# Mutational analysis of a minibinder against phosphoribosyl-ATP pyrophosphatase

The target was phosphoribosyl-ATP pyrophosphatase from Hyphomicrobiales.

Target sequence: MSAFTLQDLAAIISQRSGSSAEKSYTKSLLEGGKHRVAKKFGEEAFELALATVDGTNADVKAEAADVLYHMLVLLQARGIPVADVLNELETRTQQSGHQEKASRAPGG

Starting binder sequence: SPERQRQLEANKQGLRDLFKAFDKISLKEQIKLAEELTAKVKKHLAEEQAKKHPSPRIIANAKIFLAAIKFLKGLAESHLAAQ

Structure prediction before any mutation:
Amino acid sequence: MSAFTLQDLAAIISQRSGSSAEKSYTKSLLEGGKHRVAKKFGEEAFELALATVDGTNADVKAEAADVLYHMLVLLQARGIPVADVLNELETRTQQSGHQEKASRAPGG
Amino acid sequence: SPERQRQLEANKQGLRDLFKAFDKISLKEQIKLAEELTAKVKKHLAEEQAKKHPSPRIIANAKIFLAAIKFLKGLAESHLAAQ
Repeated sequence: MSAFTLQDLAAIISQRSGSSAEKSYTKSLLEGGKHRVAKKFGEEAFELALATVDGTNADVKAEAADVLYHMLVLLQARGIPVADVLNELETRTQQSGHQEKASRAPGG
Repeated sequence: SPERQRQLEANKQGLRDLFKAFDKISLKEQIKLAEELTAKVKKHLAEEQAKKHPSPRIIANAKIFLAAIKFLKGLAESHLAAQ
């Protein structure tokens, strides 16, 4: 059984941004432009920061979910596929491991 | 603890109120408000840091609020420049 992924969430957000059934919130954010989307993302990020310092694991989980949602709305607003972001992260982790390996394999 | 949970909810509400207050005023007024709030929070931060036994939690929360105000000011400046 596959786990729910960020790509699944991105697809849901993309579908909802074009659907009349969900046009009240997600579409309202996107119609407000990049400054509104950036502002809402920032608000959720600062709420997560507060929960990290003073909250329970449940508080952090709830705020983290809000941050992930609004990050994907931000990507939708800029037309950036979430897969591109994940590929960037994969490249960084592979390069970090490769670079560490190279630095530790001098001909001895 | 129940006291820590009440404090978290109060701080989260304060953050939400901050963002809502900025949404209700013009971009130029947002920048002015950000400057005023920065001064007030910096003063409170300095007062806490000067205590014999400063609270790390209060300091961290004040720094988070300062970061939020800086973000709101920068966003308002960017928005104003784009008009």

All structures and outcomes were computed rather than measured, so every statement about binding is a prediction drawn from a modeled interface.

## 1. p.Gln5Tyr + p.Phe19Arg + p.Ala68Ile

This mutant came out far behind the starting design, the initial reference, in the prediction. Binder Gln5 had only grazed the target, whereas Phe19 in helix 1 had rested on target Lys39, Gly42 and Glu43, and Ala68 in helix 3 on target Phe46. The mutant could not be placed reliably on the target. Losing an aromatic ring or crowding Phe46 could have been responsible, but the mutations were not separated.

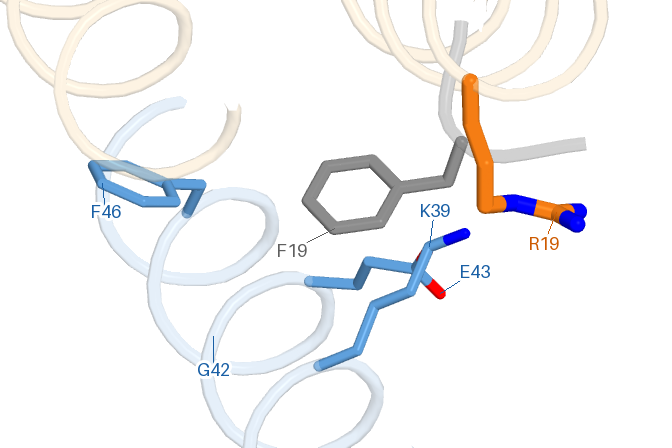
Binder p.Phe19Arg near target Lys39, Gly42, Glu43 and Phe46, with the old side chain gray, the new one orange and target residues blue. These views use one predicted model apiece and draw its polar contacts as dashes; some don't hold up in repeat predictions, and the text doesn't count them.

## 2. p.Arg57Glu

The prediction put this mutant about level with the reference. Binder Arg57, in helix 3, had formed a salt bridge with target Asp54. Glutamate gave that up and lay against target Val53, as did binder Ala60. Either the bridge contributed little or the new nonpolar contacts offset its loss.

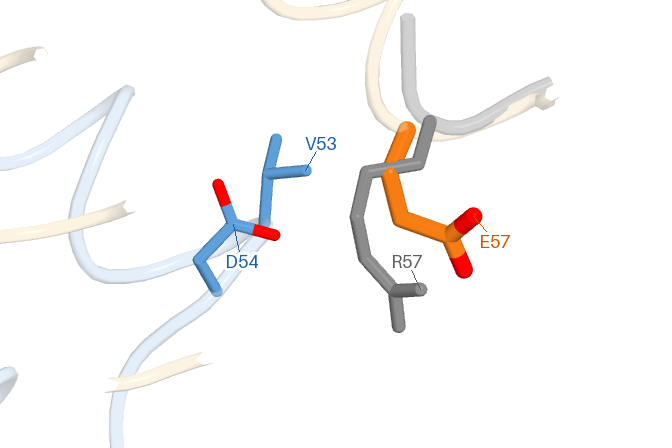
Binder p.Arg57Glu with target Val53 and Asp54.

## 3. p.Leu72Val

This mutation was expected to hurt. Binder Leu72, in helix 3, had leaned on target Lys39, which the shorter valine no longer reached consistently. Elsewhere, binder Asp23 came close to the like-charged target Glu43, Leu8 lost target Leu50 and Asp59, and Lys12 lost its salt bridge to target Glu63. These changes suggested that Leu72 helped seat the binder as a whole.

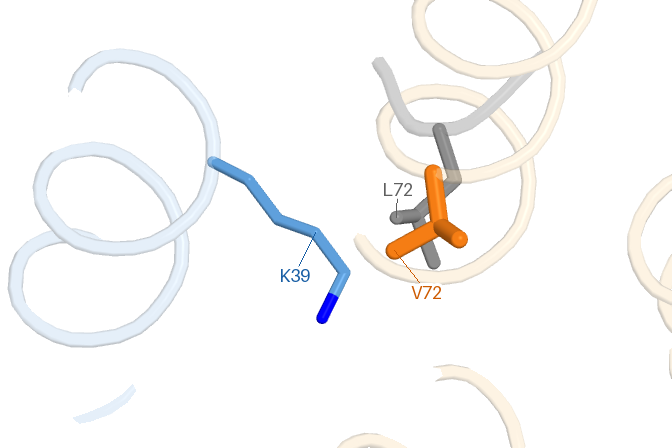
Binder p.Leu72Val with target Lys39.

## 4. p.Gln5Glu

No appreciable change in binding was predicted. Binder Gln5, early in helix 1, had only brushed target Thr56 and Asp59, and glutamate made no lasting contact. The position was probably too peripheral for the added negative charge to matter.

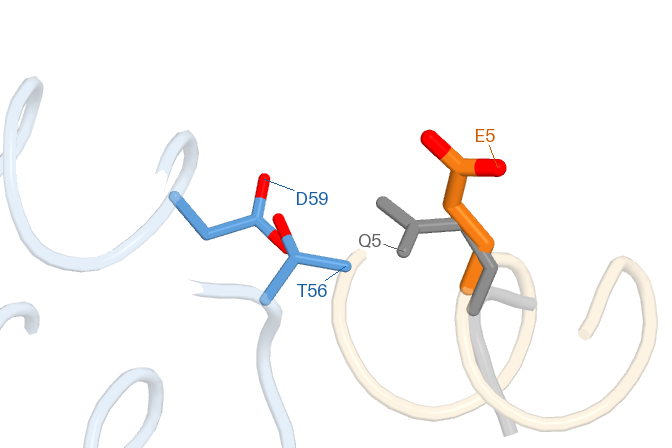
Binder p.Gln5Glu with target Thr56 and Asp59.

## 5. p.Phe65Tyr

The mutant roughly matched the reference in the prediction. Binder Phe65, in helix 3, had sat against target Leu50, and the more polar tyrosine did not hold that contact. Binder Arg4 meanwhile gained a hydrogen bond to the backbone of target Asp54. That bond, or the other binder residues around Leu50, may have covered the loss.

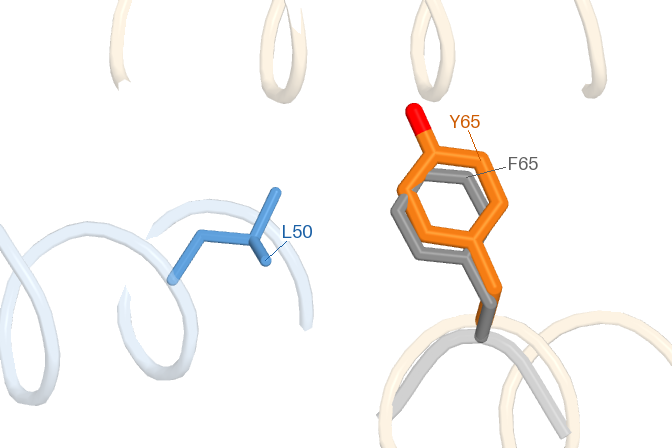
Binder p.Phe65Tyr with target Leu50.

## 6. p.Arg57Gln + p.Phe71Leu + p.Ser78Leu

Together, these mutations were expected to hurt severely. In the reference, binder Arg57 paired with target Asp54, Phe71 covered target Lys39, Gly42 and Phe46, and Ser78 hydrogen-bonded to target His35. No dependable bound arrangement emerged for the mutant. Since mutant 2 had tolerated losing Arg57, the missing ring at 71 or hydroxyl at 78 was the likelier cause, although neither was isolated.

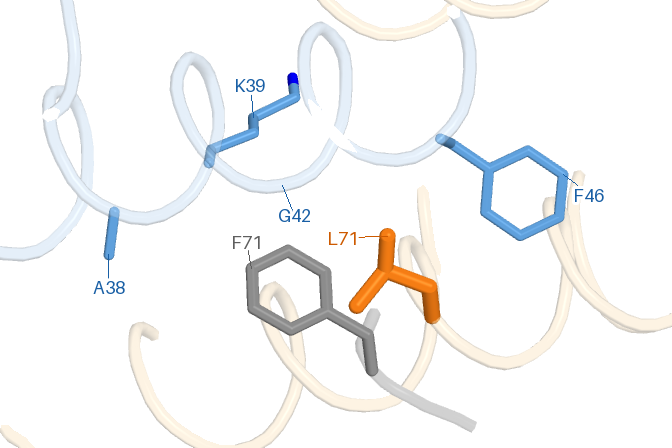
Binder p.Phe71Leu with target Ala38, Lys39, Gly42 and Phe46.

## 7. p.Asp23Gln

This mutation was expected neither to help nor to hurt. The salt bridge from binder Asp23, in helix 1, to target Lys39 gave way to a faint contact from the neutral glutamine, while binder Ala60 met target Val53. The charge pair appeared dispensable, as solvent-exposed pairs often are.

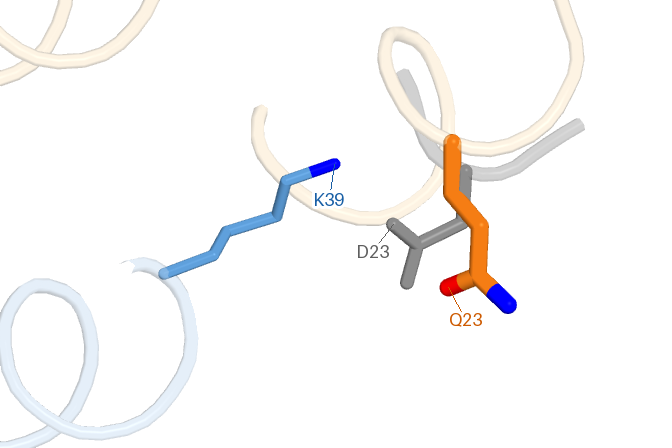
Binder p.Asp23Gln with target Lys39.

## 8. p.Leu75Met

Predicted binding stayed about the same. Binder Leu75, in helix 3, had contacted target His35, Ala38 and Lys39. Methionine kept His35 and Ala38 but not Lys39, suggesting that a flexible hydrophobic side chain of similar size served about equally well.

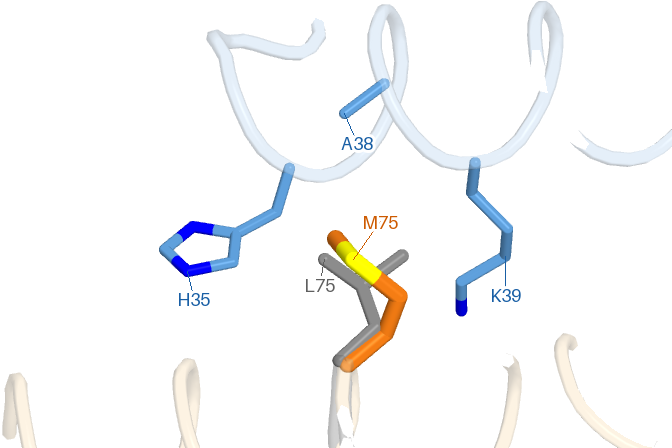
Binder p.Leu75Met with target His35, Ala38 and Lys39.

## 9. p.Arg4Gln

The mutant came out even with the reference in the prediction. Arginine and glutamine alike made only glancing contact with target Asp54 from the start of binder helix 1. The positive charge had formed no salt bridge there, which probably made it easy to give up.

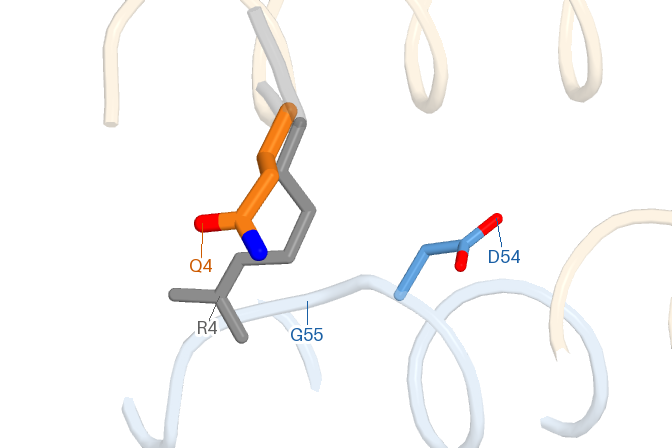
Binder p.Arg4Gln with target Asp54 and Gly55.

## 10. p.Arg4Gln + p.Lys12Glu + p.Leu15Met

This combination left the prediction essentially unchanged. Binder Gln4 again skimmed target Asp54, and Met15 preserved the contacts of Leu15 with target Phe46, Glu47 and Leu50. Binder Glu12 replaced a salt bridge to target Glu63 with a pairing of like charges, normally unfavorable. That bridge may have been minor, or its loss may have been masked by Met15 or by a new contact between binder Ala60 and target Val53.

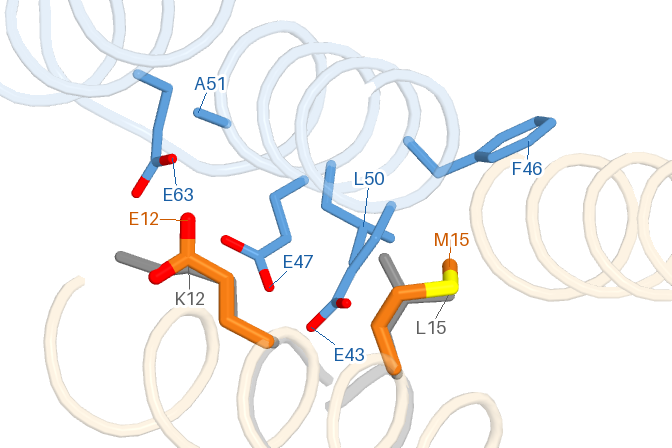
Binder p.Leu15Met and p.Lys12Glu with target Glu43, Phe46, Glu47, Leu50, Ala51 and Glu63.

## 11. p.Ser78Glu

This mutant came out ahead in the prediction and became the reference. Near the end of binder helix 3, glutamate hydrogen-bonded to target His35, as serine had. Binder Arg57 and Ala60 gained contact with target Val53, while Phe19 lost target Gly42 and His79 lost a backbone hydrogen bond with target His35. The longer, charged side chain may have been a better partner for histidine, although the contacts alone did not establish why.

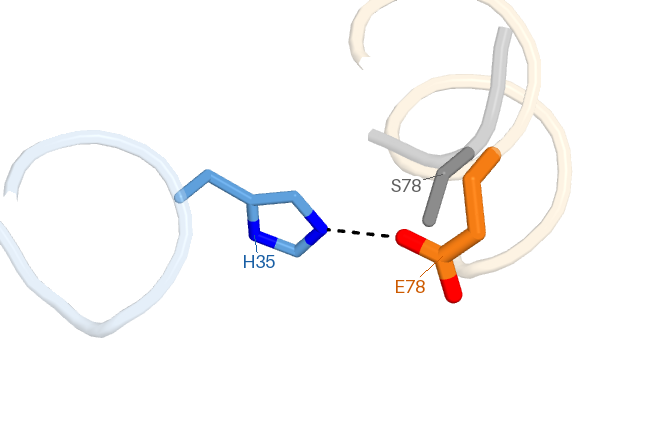
Binder p.Ser78Glu with target His35.

## 12. p.Arg57Lys + p.Phe71His + p.Glu78Gln

The mutant fell behind the new reference in the prediction. Binder Lys57 kept target Val53 but formed no salt bridge with Asp54. The smaller, more polar His71 kept target Gly42 and Phe46 but lost Lys39. Binder Gln78 scarcely reached target His35, and Leu75 lost it too, while Arg4 settled against target Asp54. A looser hold around His35 and Lys39 was a plausible cause, but no single mutation could be blamed.

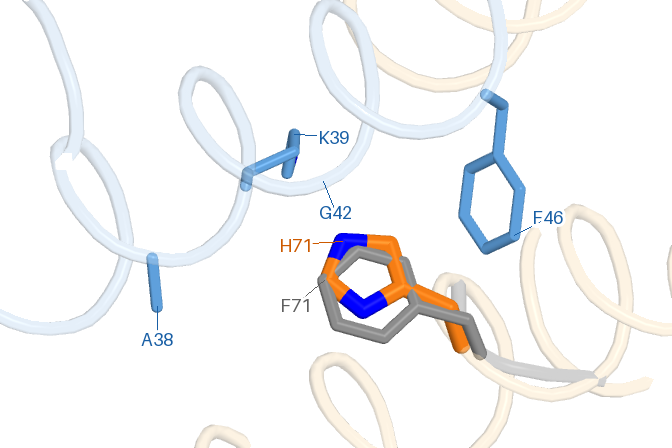
Binder p.Phe71His with target Ala38, Lys39, Gly42 and Phe46.

## 13. p.Gln7Ser + p.Gly14Ala + p.Leu66Ile

These mutations were jointly expected to help, and all were carried into the next reference. In binder helix 1, Gln7 had hardly met target Asp54, whereas Ser7 hydrogen-bonded to it. Binder Asn61 gained target Val53, and Leu75 lost target His35. Positions 14 and 66 had no persistent target contact before or after, although alanine generally stabilizes a helix relative to glycine. The new bond and a steadier helix were both possible explanations.

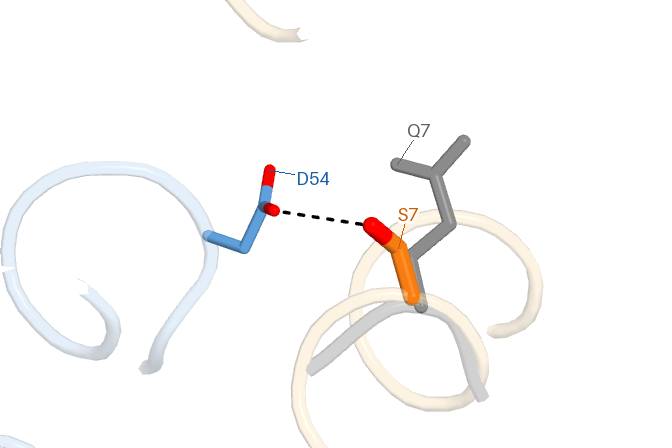
Binder p.Gln7Ser with target Asp54.

## 14. p.Leu15Val

The prediction placed this mutant behind the reference. Binder Leu15 had spanned target Phe46, Glu47 and Leu50, but valine reached only Leu50. Binder Phe19 gained target Gly42 and Phe46, while Asn61 lost target Val53 and Phe65 lost target Leu50. As methionine had been tolerated in mutant 10, valine was probably too short for this central site.

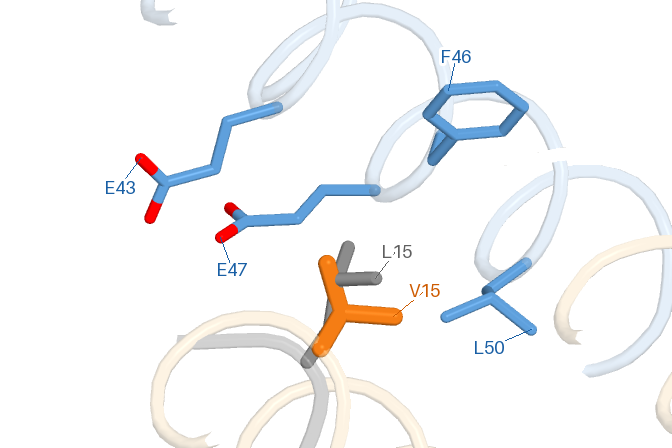
Binder p.Leu15Val with target Glu43, Phe46, Glu47 and Leu50.

## 15. p.Ala39Pro + p.Ala68Val + p.Ala82Ser

Little net effect on binding was predicted. Binder position 39, in helix 2, stayed clear of the target, and Ser82 made only a marginal new contact with target His35. Binder Val68 lay against target Phe46, as alanine had. Binder Leu75 regained target His35 while Asn61 lost target Leu50, so small gains and losses may have canceled.

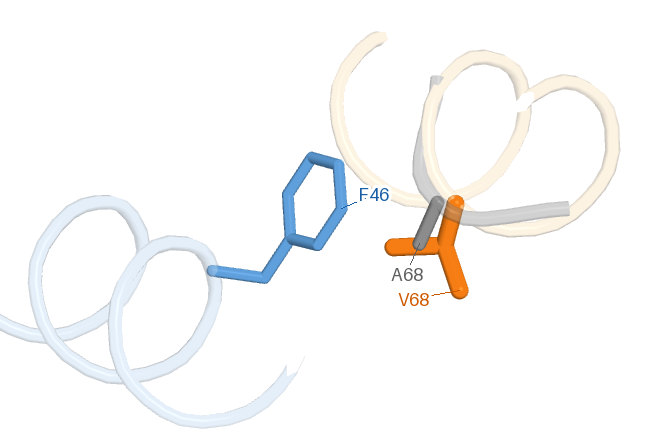
Binder p.Ala68Val with target Phe46.

## 16. p.Ala21Ile + p.Ala39Pro + p.Lys70Ala

This mutant came out neither ahead nor behind in the prediction. The mutated positions lay in binder helices 1, 2 and 3, respectively, and none engaged the target steadily before or after. The unchanged outcome was consistent with their lying outside the interface.

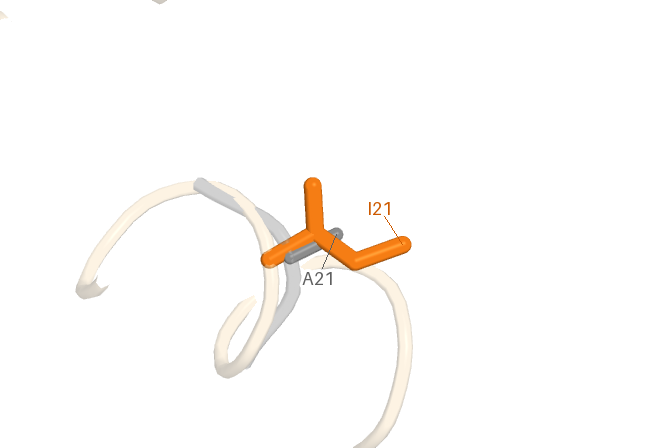
Binder p.Ala21Ile, with no target residue near enough to be drawn.

## 17. p.Leu15Phe + p.Arg57Ser + p.Asn61Arg

The combination was expected to hurt greatly. Binder Phe15 retained the contacts of leucine with target Phe46, Glu47 and Leu50. Target Asp54 traded a salt bridge with binder Arg57 and a hydrogen bond with Asn61 for a hydrogen bond with Ser57 and a salt bridge with Arg61. Both binder positions lost target Val53.

Helix 1 also changed partners. Binder Ser7 lost target Asp54, Leu8 exchanged target Leu50 and Ala51 for Gly55, and Asn11 and Lys12 formed new polar interactions with target Asp54 and Asp59, respectively. The bulkier residues at 15 and 61 may have displaced the helix, with the polar gains failing to repay the lost nonpolar packing.

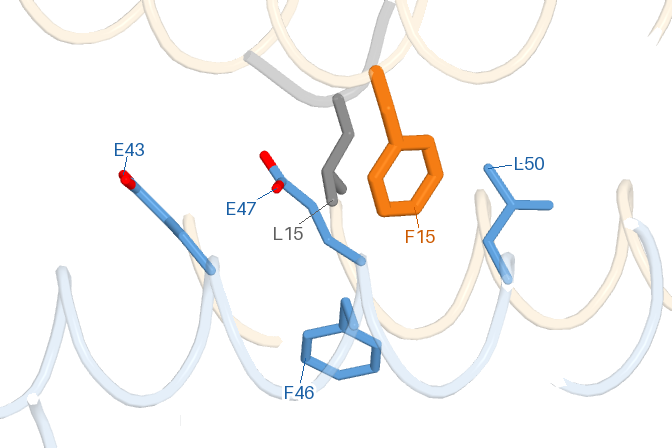
Binder p.Leu15Phe with target Glu43, Phe46, Glu47 and Leu50.

## 18. p.Ala68Val

On its own, this mutation came out behind in the prediction. Binder Val68 still met target Phe46, but Asn61 lost target Leu50, as in mutant 15. The branched side chain may have nudged helix 3 away from the target. The accompanying mutations in mutant 15 may have offset that cost, making valine's effect dependent on context.

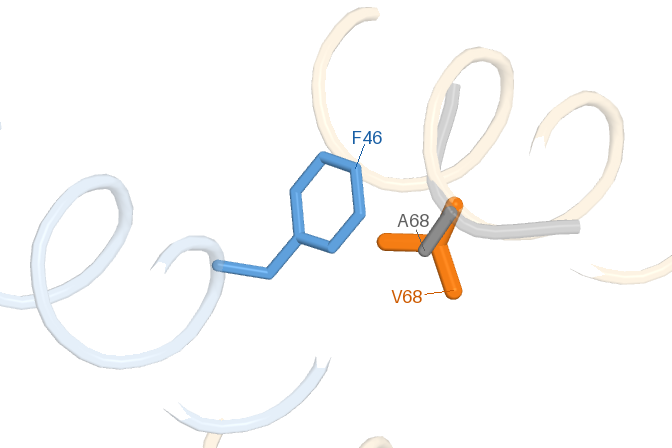
Binder p.Ala68Val with target Phe46.

## Final design and what the predictions favored

Mutant 13 was the best design overall. It carried p.Gln7Ser + p.Gly14Ala + p.Leu66Ile + p.Ser78Glu and came out far ahead of the starting design in the prediction, with a confidently modeled interface.

Final binder sequence: SPERQRSLEANKQALRDLFKAFDKISLKEQIKLAEELTAKVKKHLAEEQAKKHPSPRIIANAKIFIAAIKFLKGLAEEHLAAQ

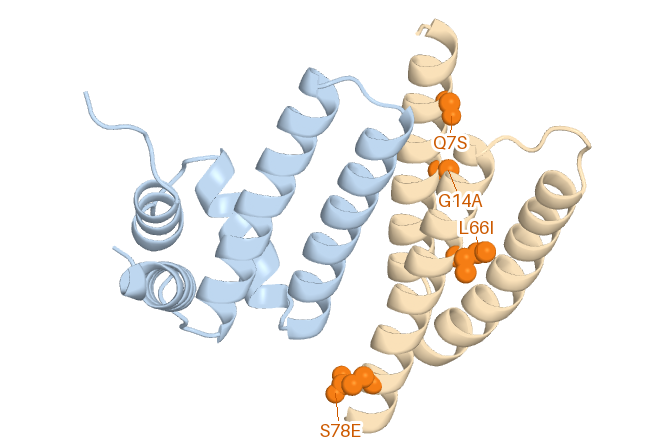
The final complex, with the target pale blue, the binder pale orange and side chains that differ from the start shown as orange spheres.

The predictions favored a largely hydrophobic face, formed by binder helices 1 and 3, laid along the target helix that runs through Lys39, Phe46 and Leu50. Binder Leu8, Leu15, Ile64 and Phe65 surrounded target Leu50, and Leu15, Ile64, Ala67, Ala68 and Phe71 surrounded Phe46. Binder Phe19, Phe71, Leu72 and Leu75 covered target Lys39, whose long hydrocarbon stem suits nonpolar neighbors.

Size appeared to matter on this face. The predictions favored leucine at binder 72, alanine at 68, and leucine or methionine at 15 and 75. Keeping phenylalanine at 19 and 71 and asparagine at 61 was the safer choice, although their replacements were tested only in combinations that fell behind.

At the edges, the predictions favored glutamate at binder 78 facing target His35 and, less certainly, serine at 7 facing target Asp54, introduced together with Ala14 and Ile66. The salt bridges from binder 12, 23 and 57 could each be lost with little predicted change. The changes to avoid were shortening Leu15 or Leu72 to valine, enlarging Ala68 on its own and, probably, trading central nonpolar packing for extra polar contacts.